How can a protein loop grip a surface where greasy side chains sit beside positive charges and an exposed strand edge? The nonpolar groups favor burial, while the charged and backbone groups need polar partners if they are to give up water. This is the problem posed by the site on our target, a flavodoxin family protein from a Synergistaceae bacterium.

Target sequence: MKGTTVLFGSPRRGGNSESLAEAFLRGAGEKAGEIFRFHLEEPNAISGCMDCRQCWTGGKPCVLDDSMREIYEALRRSELILFVSPLYWYTWSGQIKLAIDRFLPFVSENALYTLKGKKSILFSTAGDTDPDCFDGLRFAYRASCELLGLESLLELLAHGIYRRGDIDGTEWLDRAERFGKSL

Starting nanobody: QVQLVESGGGLVQAGGSLRLSCAASRRIDSLEVMAWFRQAPGKEREFVAKISSYRDRTTYGDSVKGRFTISRDKGKNTVYLQMDSLKPEDTAVYYCAATDIPNTFTGPEVFDYWGQGTQVTVSS

Folding the sequences together gives this model.
């Protein structure tokens, strides 16, 4: 990979979903290329999409002047995108959803920018022990990948991971690292 | 824990056909990816074919594409490998593998469950 963009949707640093993504990146090593990490718990960094549609007619991905600008540049330079989110209310965290809503520049018939042909991975954790708790997130992710033209490589969705640090010492981290090595 | 049991191996003449089966020993509501690997004597384990539960998407190794067909028996947790136009180079132990993680990787290291293998021998 030339580069990898990582979108961390956890409201706090050092969380379980972050640990999954970092284990994958540890396994991938240089195969992931340059790593662009964005921790989205800083809401002053980006705003939600206003649906103004100016991204489709302007010379920029978005008219809003915030740190999503750095994310657009990282996406342009990346062949792999990691979506990293805890399962909140059976879907994306609010933090990562703000960034995902800002992907409007990539989906119009008149789009000036594209993610088509890039690869993606979903990392998530949930306290619920029933793996079906991820059904809603999985649908949203897969539908979004189809709309964006992303090739999903992996959905690693760790259930039964309740408290911060619960993922440590589990097979989930070893599995993530093995996938990284297989990149 | 899942146990995988292969069957259907044997001796066949070049140009012939065999059908391998792989059944889970316990019920699993879904196995997200099931695959076949093979290992010839003195060679590394080679990816043959895989099938994903997501829309029954299939992937084949270059050496078997067009000759082998992987399929799944919905509701029985059984995977088949139909092997047609067999060549002596197809002689190997064939292994069934599975994981409950949706992925597109073909490396053996990403599969959690493995069968014991079944011998396929193709005579010239």
């Amino acid at each position: 990979m030339k580069g990898t963009t990582v979108l961390f949707g956890s409201p706090r640093r050092g969380g379980n979903s972050e640990s999954l993504a970092e284990a994958f990146l540890r396994g991938a090593g240089e195969k992931a290329g340059e790593i662009f990490r964005f921790h989205l718990e800083e809401p002053n960094a980006i705003s939600g999409c206003m649906d103004c549609r100016q991204c489709w007619t302007g010379g920029k991905p978005c008219v809003l002047d915030d740190s999503m600008r750095e994310i657009y540049e990282a996406l342009r330079r990346s062949e792999l995108i990691l979506f990293v989110s805890p399962l909140y209310w059976y879907t994306w965290s609010g933090q990562i959803k703000l960034a995902i809503d800002r992907f409007l520049p990539f989906v119009s018939e008149n789009a000036l920018y594209t993610l088509k042909g890039k690869k993606s991975i979903l990392f998530s954790t949930a306290g619920d022990t029933d793996p079906d708790c991820f059904d809603g997130l999985r649908f949203a992710y897969r539908a979004s990948c189809e709309l964006l033209g992303l090739e999903s490589l992996l959905e690693l969705l760790a259930h039964g991971i309740y408290r911060r640090g619960d993922i440590d010492g589990t097979e989930w981290l070893d599995r993530a690292e093995r996938f990284g090595k297989s990149l | 824990q899942v146990q995988l049991v292969e069957s259907g191996g044997g001796l066949v003449q070049a140009g012939g056909s065999l059908r391998l089966s792989c059944a889970a020993s316990r019920r699993i509501d879904s196995l997200e990816v099931m695959a076949w690997f093979r290992q010839a004597p003195g060679k590394e384990r080679e990816f043959v074919a895989k099938i994903s539960s997501y829309r029954d998407r299939t992937t084949y190794g270059d050496s078997v594409k067009g000759r082998f067909t992987i399929s799944r028996d919905k509701g029985k947790n059984t995977v088949y490998l139909q092997m047609d136009s067999l060549k002596p180079e197809d002689t190997a132990v064939y292994y069934c593998a599975a994981t409950d993680i949706p992925n597109t990787f073909t490396g053996p290291e990403v599969f959690d469950y493995w069968g014991q293998g079944t011998q396929v021998t193709v005579s010239s």

Numbering runs sequentially along each chain, with no antibody scheme applied. The structures here are all models, so every effect on binding is a prediction and not a measurement.

The nanobody initially docks mostly through its CDR3 loop. Its residues 101 to 105 follow the target's Leu153 to Leu156 and cover Phe179 on a nearby helix, while its Asp100 and Asp112 meet arginines on that helix. Each variant is compared with the baseline, the best design up to that point.

## Variant 1: position 112

Changing aspartate 112 to alanine in CDR3 gives what is expected to be a much weaker binder. Asp112 forms salt bridges with the target's Arg175 and Arg178, whereas alanine makes no lasting contact. A methyl group cannot balance those positive charges, which probably explains the loss.

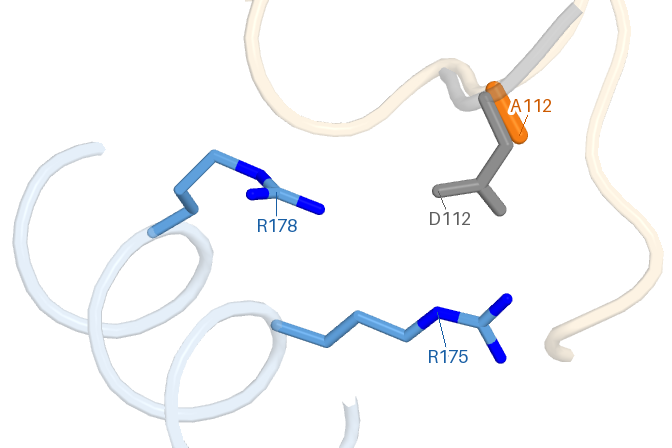
Aspartate 112 to alanine near Arg175 and Arg178, with the old side chain in gray, the new one in orange and target residues in blue. The close-ups each come from a single predicted structure, whose polar contacts are dashed; only those that persist from model to model count as bonds in the text.

## Variant 2: positions 100 and 110

With aspartate 100 to proline and valine 110 to serine, both in CDR3, the expected binding is far weaker. Pro100 gives up the salt bridge to the target's Arg175. Ser110 still touches the target's Phe179 and adds a hydrogen bond to Ser182, but the binder's Glu109 loses its hold on that serine. The missing charge is a plausible cause, though neither substitution is tested alone.

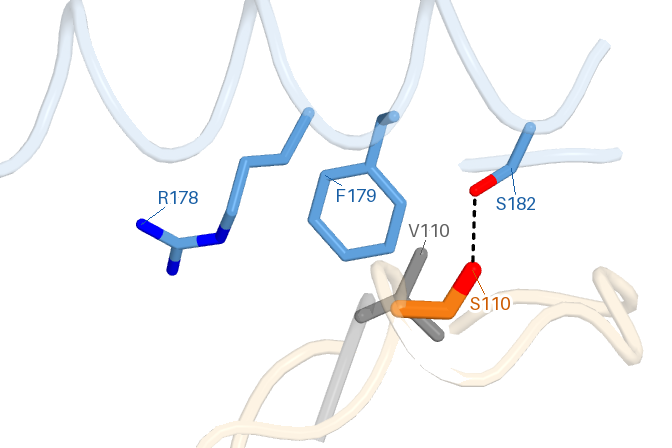
Valine 110 to serine, with the target's Arg178, Phe179 and Ser182.

## Variant 3: position 112

Aspartate 112 to tyrosine is expected to make a weaker binder. The ring rests against the target's Arg175 and Phe179, but the salt bridges disappear, as does the hydrogen bond from the binder's Glu109 backbone to the target's Arg178. Packing seems an incomplete replacement for negative charge here.

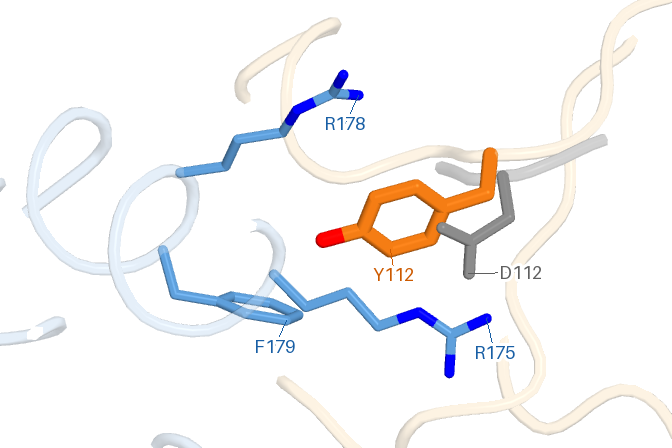
Aspartate 112 to tyrosine, with the target's Arg175, Arg178 and Phe179.

## Variant 4: position 103

A much weaker binder is expected from asparagine 103 to proline. Asn103 sits in CDR3 against the target's Leu154 and Phe179; the variant has no reliable docked arrangement. Proline restricts the backbone and lacks an amide hydrogen, so it may distort the stretch that pairs with the target's strand.

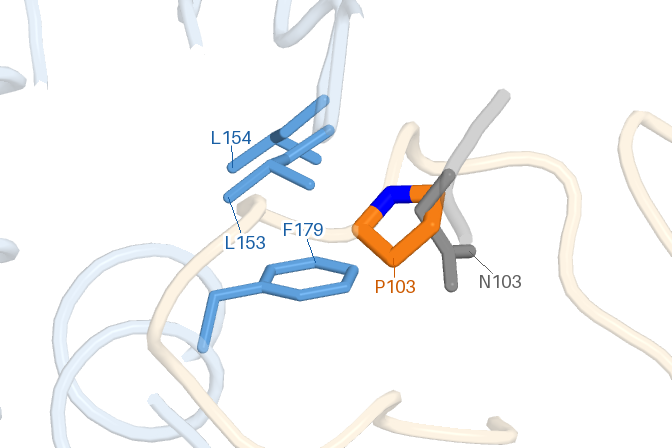
Asparagine 103 to proline, laid onto the baseline pose, with the target's Leu153, Leu154 and Phe179.

## Variant 5: position 109

Glutamate 109 to arginine, also in CDR3, lowers the expected binding strength. The backbone hydrogen bond to the target's Arg178 survives, but the hydrogen bond and packing with Ser182 do not. Placing a positive charge beside an arginine-rich helix may add to the cost.

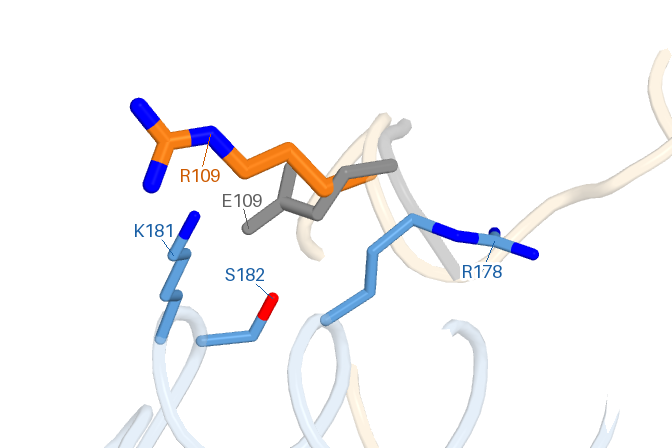
Glutamate 109 to arginine, with the target's Arg178, Lys181 and Ser182.

## Variant 6: positions 104 and 105

The variant combining threonine 104 to tryptophan with phenylalanine 105 to leucine is expected to be a far weaker binder. In the baseline CDR3, Thr104 pairs backbone to backbone with the target's Leu153, and Phe105 nestles among Leu153, Phe179, Ser182 and Leu183. The new pose is too uncertain to read. Tryptophan might crowd the strand, or leucine might underfill the hydrophobic patch.

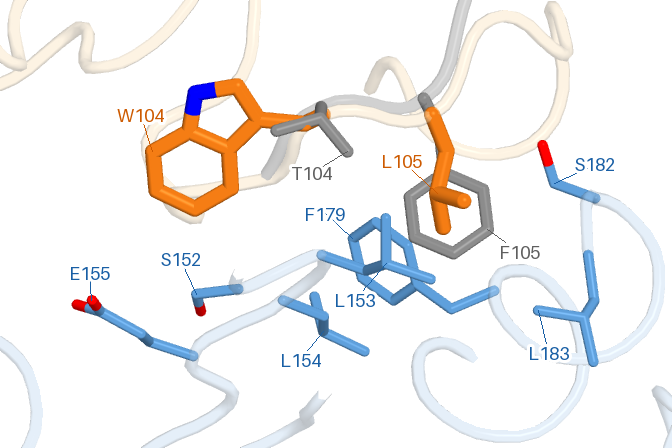
Threonine 104 to tryptophan and phenylalanine 105 to leucine, with the target's Ser152 to Glu155, Phe179, Ser182 and Leu183.

## Variant 7: positions 102 and 103

Proline 102 to glutamate, together with asparagine 103 to tyrosine, is expected to weaken binding greatly. In CDR3, Pro102 lies against the target's Glu155 and shares a backbone hydrogen bond with it, while Asn103 touches Leu154 and Phe179. No dependable pose emerges for the variant. Repulsion from Glu155 and crowding by tyrosine are both possible, and the pair cannot distinguish them.

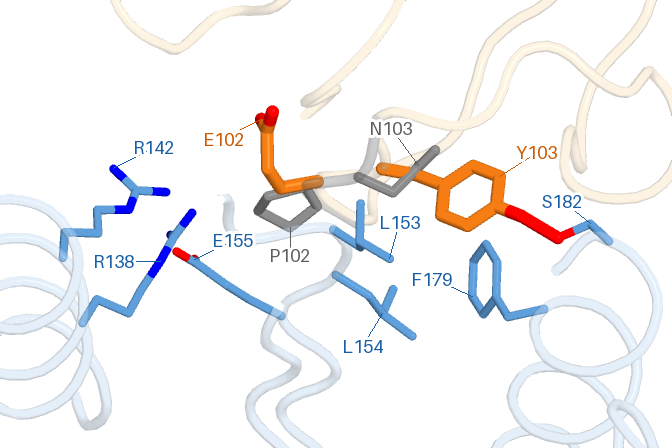
Proline 102 to glutamate and asparagine 103 to tyrosine, with target residues including Leu154, Glu155 and Phe179.

## Variant 8: position 102

Proline 102 to arginine leaves the expected binding about the same. Arginine keeps the backbone bond and packing with the target's Glu155 and adds a salt bridge to it, but also approaches the target's Arg142. Attraction and repulsion may roughly cancel. The starting design remains the baseline.

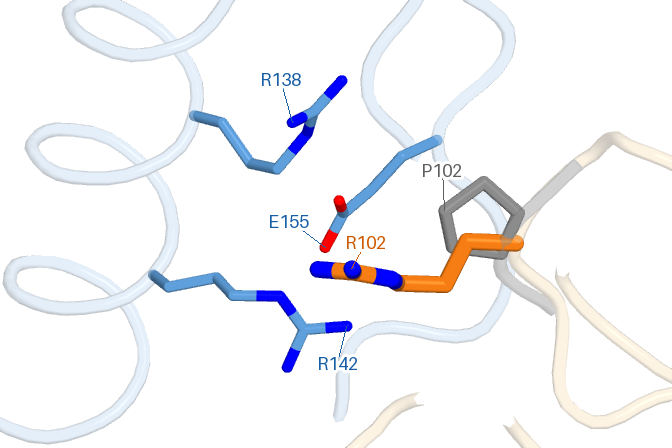
Proline 102 to arginine, with the target's Arg138, Arg142 and Glu155.

## Variant 9: position 104

Threonine 104 to valine yields an expected weaker binder. Both residues pack against the target's Leu153 and hydrogen-bond to its backbone, so the contacts do not explain the difference. Valine has a methyl in place of threonine's hydroxyl, which may suit a partly wet edge less well.

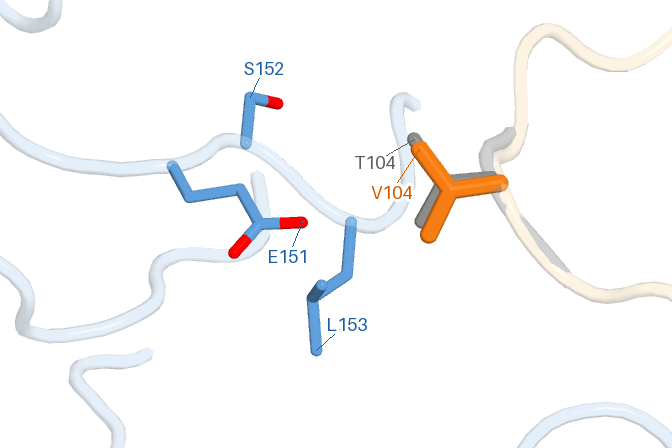
Threonine 104 to valine, with the target's Glu151, Ser152 and Leu153.

## Variant 10: position 101

After isoleucine 101 to proline in CDR3, the nanobody is expected to bind more weakly. Isoleucine reaches the target's Leu156, Arg175 and Phe179; proline keeps Leu156 and Phe179 but loses Arg175. The compact ring probably fills this space less fully and may also constrain the backbone.

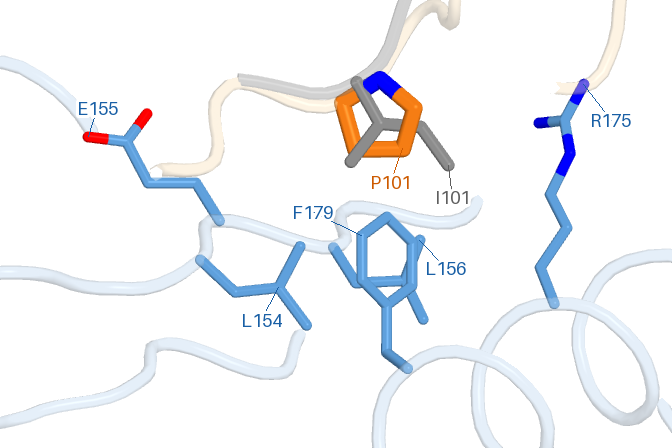
Isoleucine 101 to proline, with target residues including Leu156, Arg175 and Phe179.

## Variant 11: position 54

Tyrosine 54 to aspartate, in CDR2, is expected to produce a stronger binder. Tyrosine leans on the target's Arg142, while aspartate makes no persistent contact, so direct contacts do not account for the gain. Longer-range attraction to the arginine is one possibility. Asp54 enters the baseline.

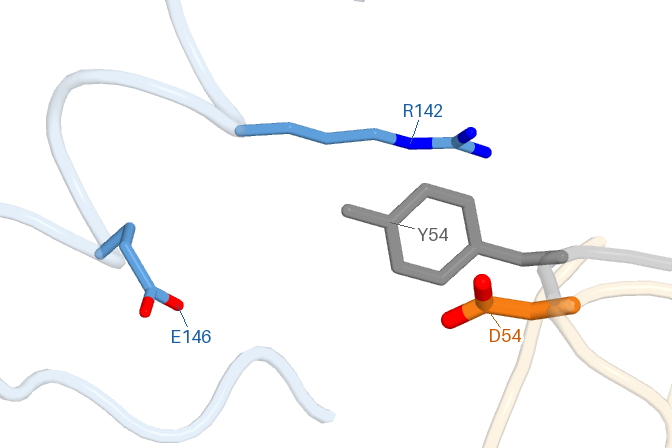
Tyrosine 54 to aspartate, with the target's Arg142 and Glu146.

## Variant 12: position 107

Glycine 107 to tyrosine in CDR3 makes for a much weaker expected binder. Glycine only grazes the target's Ser182. Tyrosine packs against it, while the binder's Glu109 loses both its packing and its hydrogen bond there. A new salt bridge from Glu32 in CDR1 to the target's Arg138 does not compensate. The ring may be too bulky for this spot.

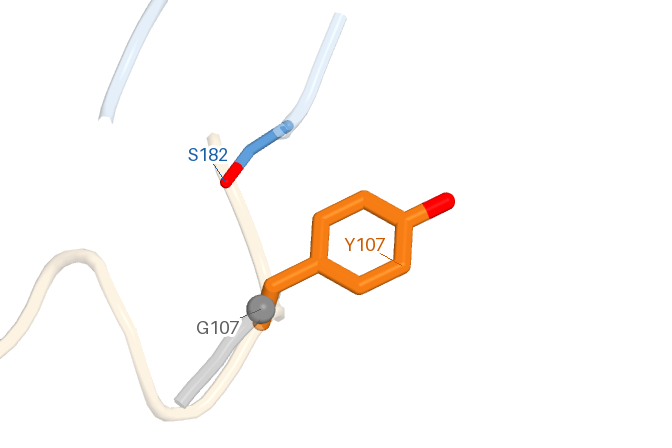
Glycine 107 to tyrosine, with the target's Ser182.

## Variant 13: positions 109 and 110

Far weaker binding is expected when glutamate 109 to lysine accompanies valine 110 to leucine. In the baseline, Glu109 touches and hydrogen-bonds to the target's Arg178 and Ser182, and Val110 rests on Phe179. The variant cannot be placed with confidence. Lysine repeats the charge reversal of variant 5, but the larger leucine could also contribute.

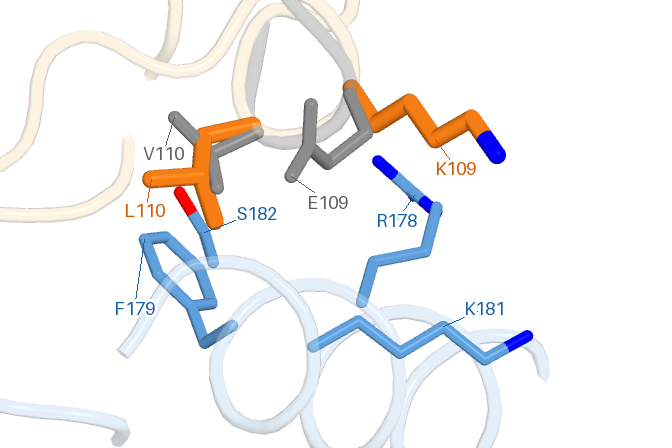
Glutamate 109 to lysine and valine 110 to leucine, laid onto the baseline pose, with the target's Arg178, Phe179, Lys181 and Ser182.

## Variant 14: positions 110 and 112

Valine 110 to threonine plus aspartate 112 to tryptophan is expected to give a much weaker binder. Thr110 no longer holds the target's Phe179, and Trp112 trades salt bridges for packing on Arg178. The binder's Asp100, Phe105 and Glu109 also lose their links to the target's Arg175, Leu183 and Arg178, respectively. The loop appears to loosen broadly, and either substitution may be involved.

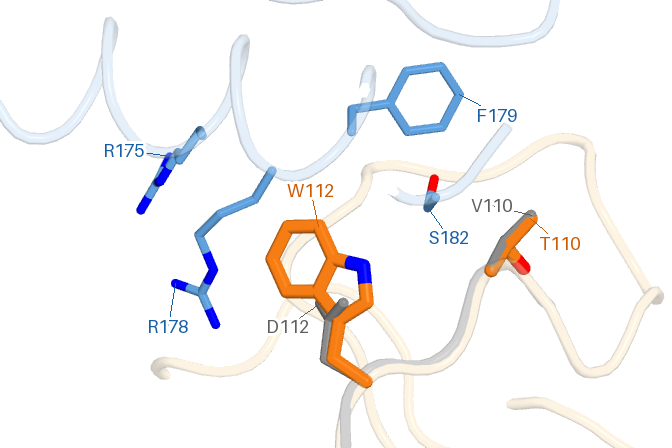
Valine 110 to threonine and aspartate 112 to tryptophan, with the old binder laid onto the new pose beside the target's Arg175, Arg178, Phe179 and Ser182.

## Variant 15: positions 57 and 102

Arginine 57 to isoleucine in CDR2, with proline 102 to asparagine, is expected to make a stronger binder. Neither residue at 57 touches the target consistently. Asn102 keeps proline's contacts with the target's Glu155 and adds a hydrogen bond, without bringing a charge near Arg142. The binder's Asp54 now packs and forms a salt bridge with Arg142, and its Glu32 pairs with the target's Arg138. This variant cannot divide the credit, and both substitutions carry forward.

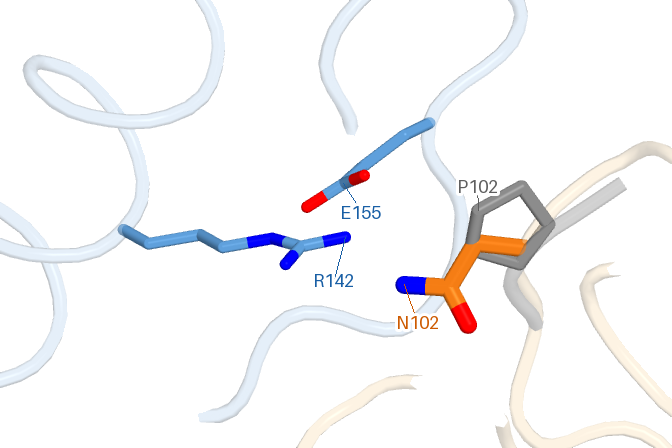
Proline 102 to asparagine, with the target's Arg142 and Glu155.

## Variant 16: position 107

Glycine 107 to threonine raises the expected binding strength. Glycine has no regular contact in this baseline, whereas threonine packs against the target's Ser182 and hydrogen-bonds to it, as the binder's Glu109 gives up its own bond there. Tyrosine also cost that bond, so the difference may be that threonine is compact and supplies a replacement. Thr107 joins the baseline.

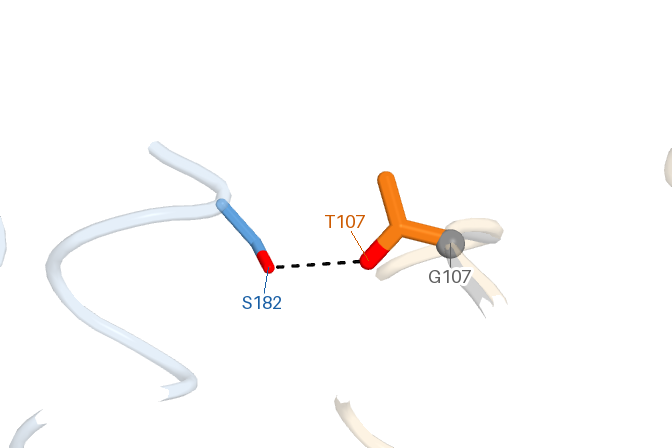
Glycine 107 to threonine, with the target's Ser182.

## Variant 17: position 102

Reverting asparagine 102 to proline is expected to leave a weaker binder. The backbone bond and packing with the target's Glu155 remain, but the extra hydrogen bond goes. The binder's Asp54, Ile101 and Phe105 also stop packing on the target's Arg142, Trp172 and Leu183, respectively. This isolates a benefit of Asn102, perhaps in seating the whole loop, while the role of Ile57 stays unresolved.

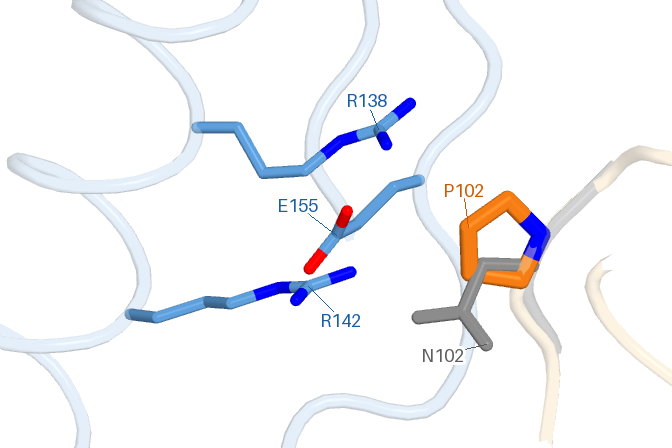
Asparagine 102 to proline, with the target's Arg138, Arg142 and Glu155.

## What the target wants

The best design is variant 16, carrying Asp54, Ile57, Asn102 and Thr107. Its modeled interface is confident, and it is expected to be a much stronger binder than the starting nanobody.

Final nanobody: QVQLVESGGGLVQAGGSLRLSCAASRRIDSLEVMAWFRQAPGKEREFVAKISSDRDITTYGDSVKGRFTISRDKGKNTVYLQMDSLKPEDTAVYYCAATDINNTFTTPEVFDYWGQGTQVTVSS

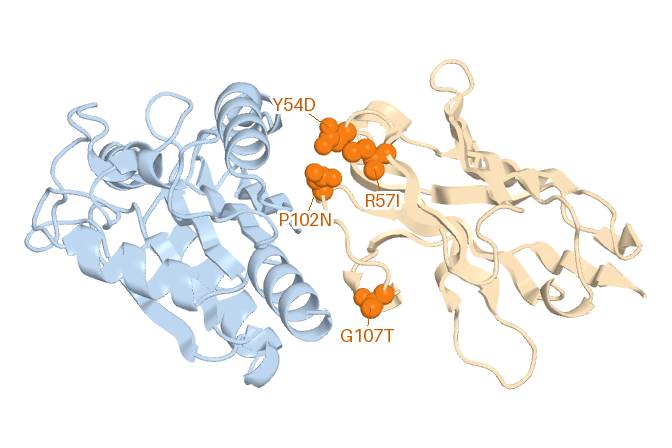
The final complex, with the target in pale blue, the binder in pale orange and side chains that differ from the start as orange spheres.

The predictions favor a CDR3 whose backbone pairs with the target's Leu153 and Glu155, with neutral, polar side chains along that stretch: Asn102, Asn103 and Thr104. Around the target's Phe179, the best design keeps hydrophobic Ile101, Phe105 and Val110, although the last two are only changed alongside other residues.

The target's arginines favor acidic partners. The clearest case is the binder's Asp112, facing Arg175 and Arg178. Its Asp100, Asp54 and Glu32 meet Arg175, Arg142 and Arg138, respectively, and glutamate is preferred to arginine at binder position 109. Beside the target's Ser182, a small hydrogen-bonding residue such as threonine suits binder position 107.

The models argue against removing the binder's negative charge at 112, introducing positive charge at 109, putting proline at 101 or 103, or placing a bulky ring at 107. A new contact tends to help here only when the surrounding charge pairing and loop fit are preserved.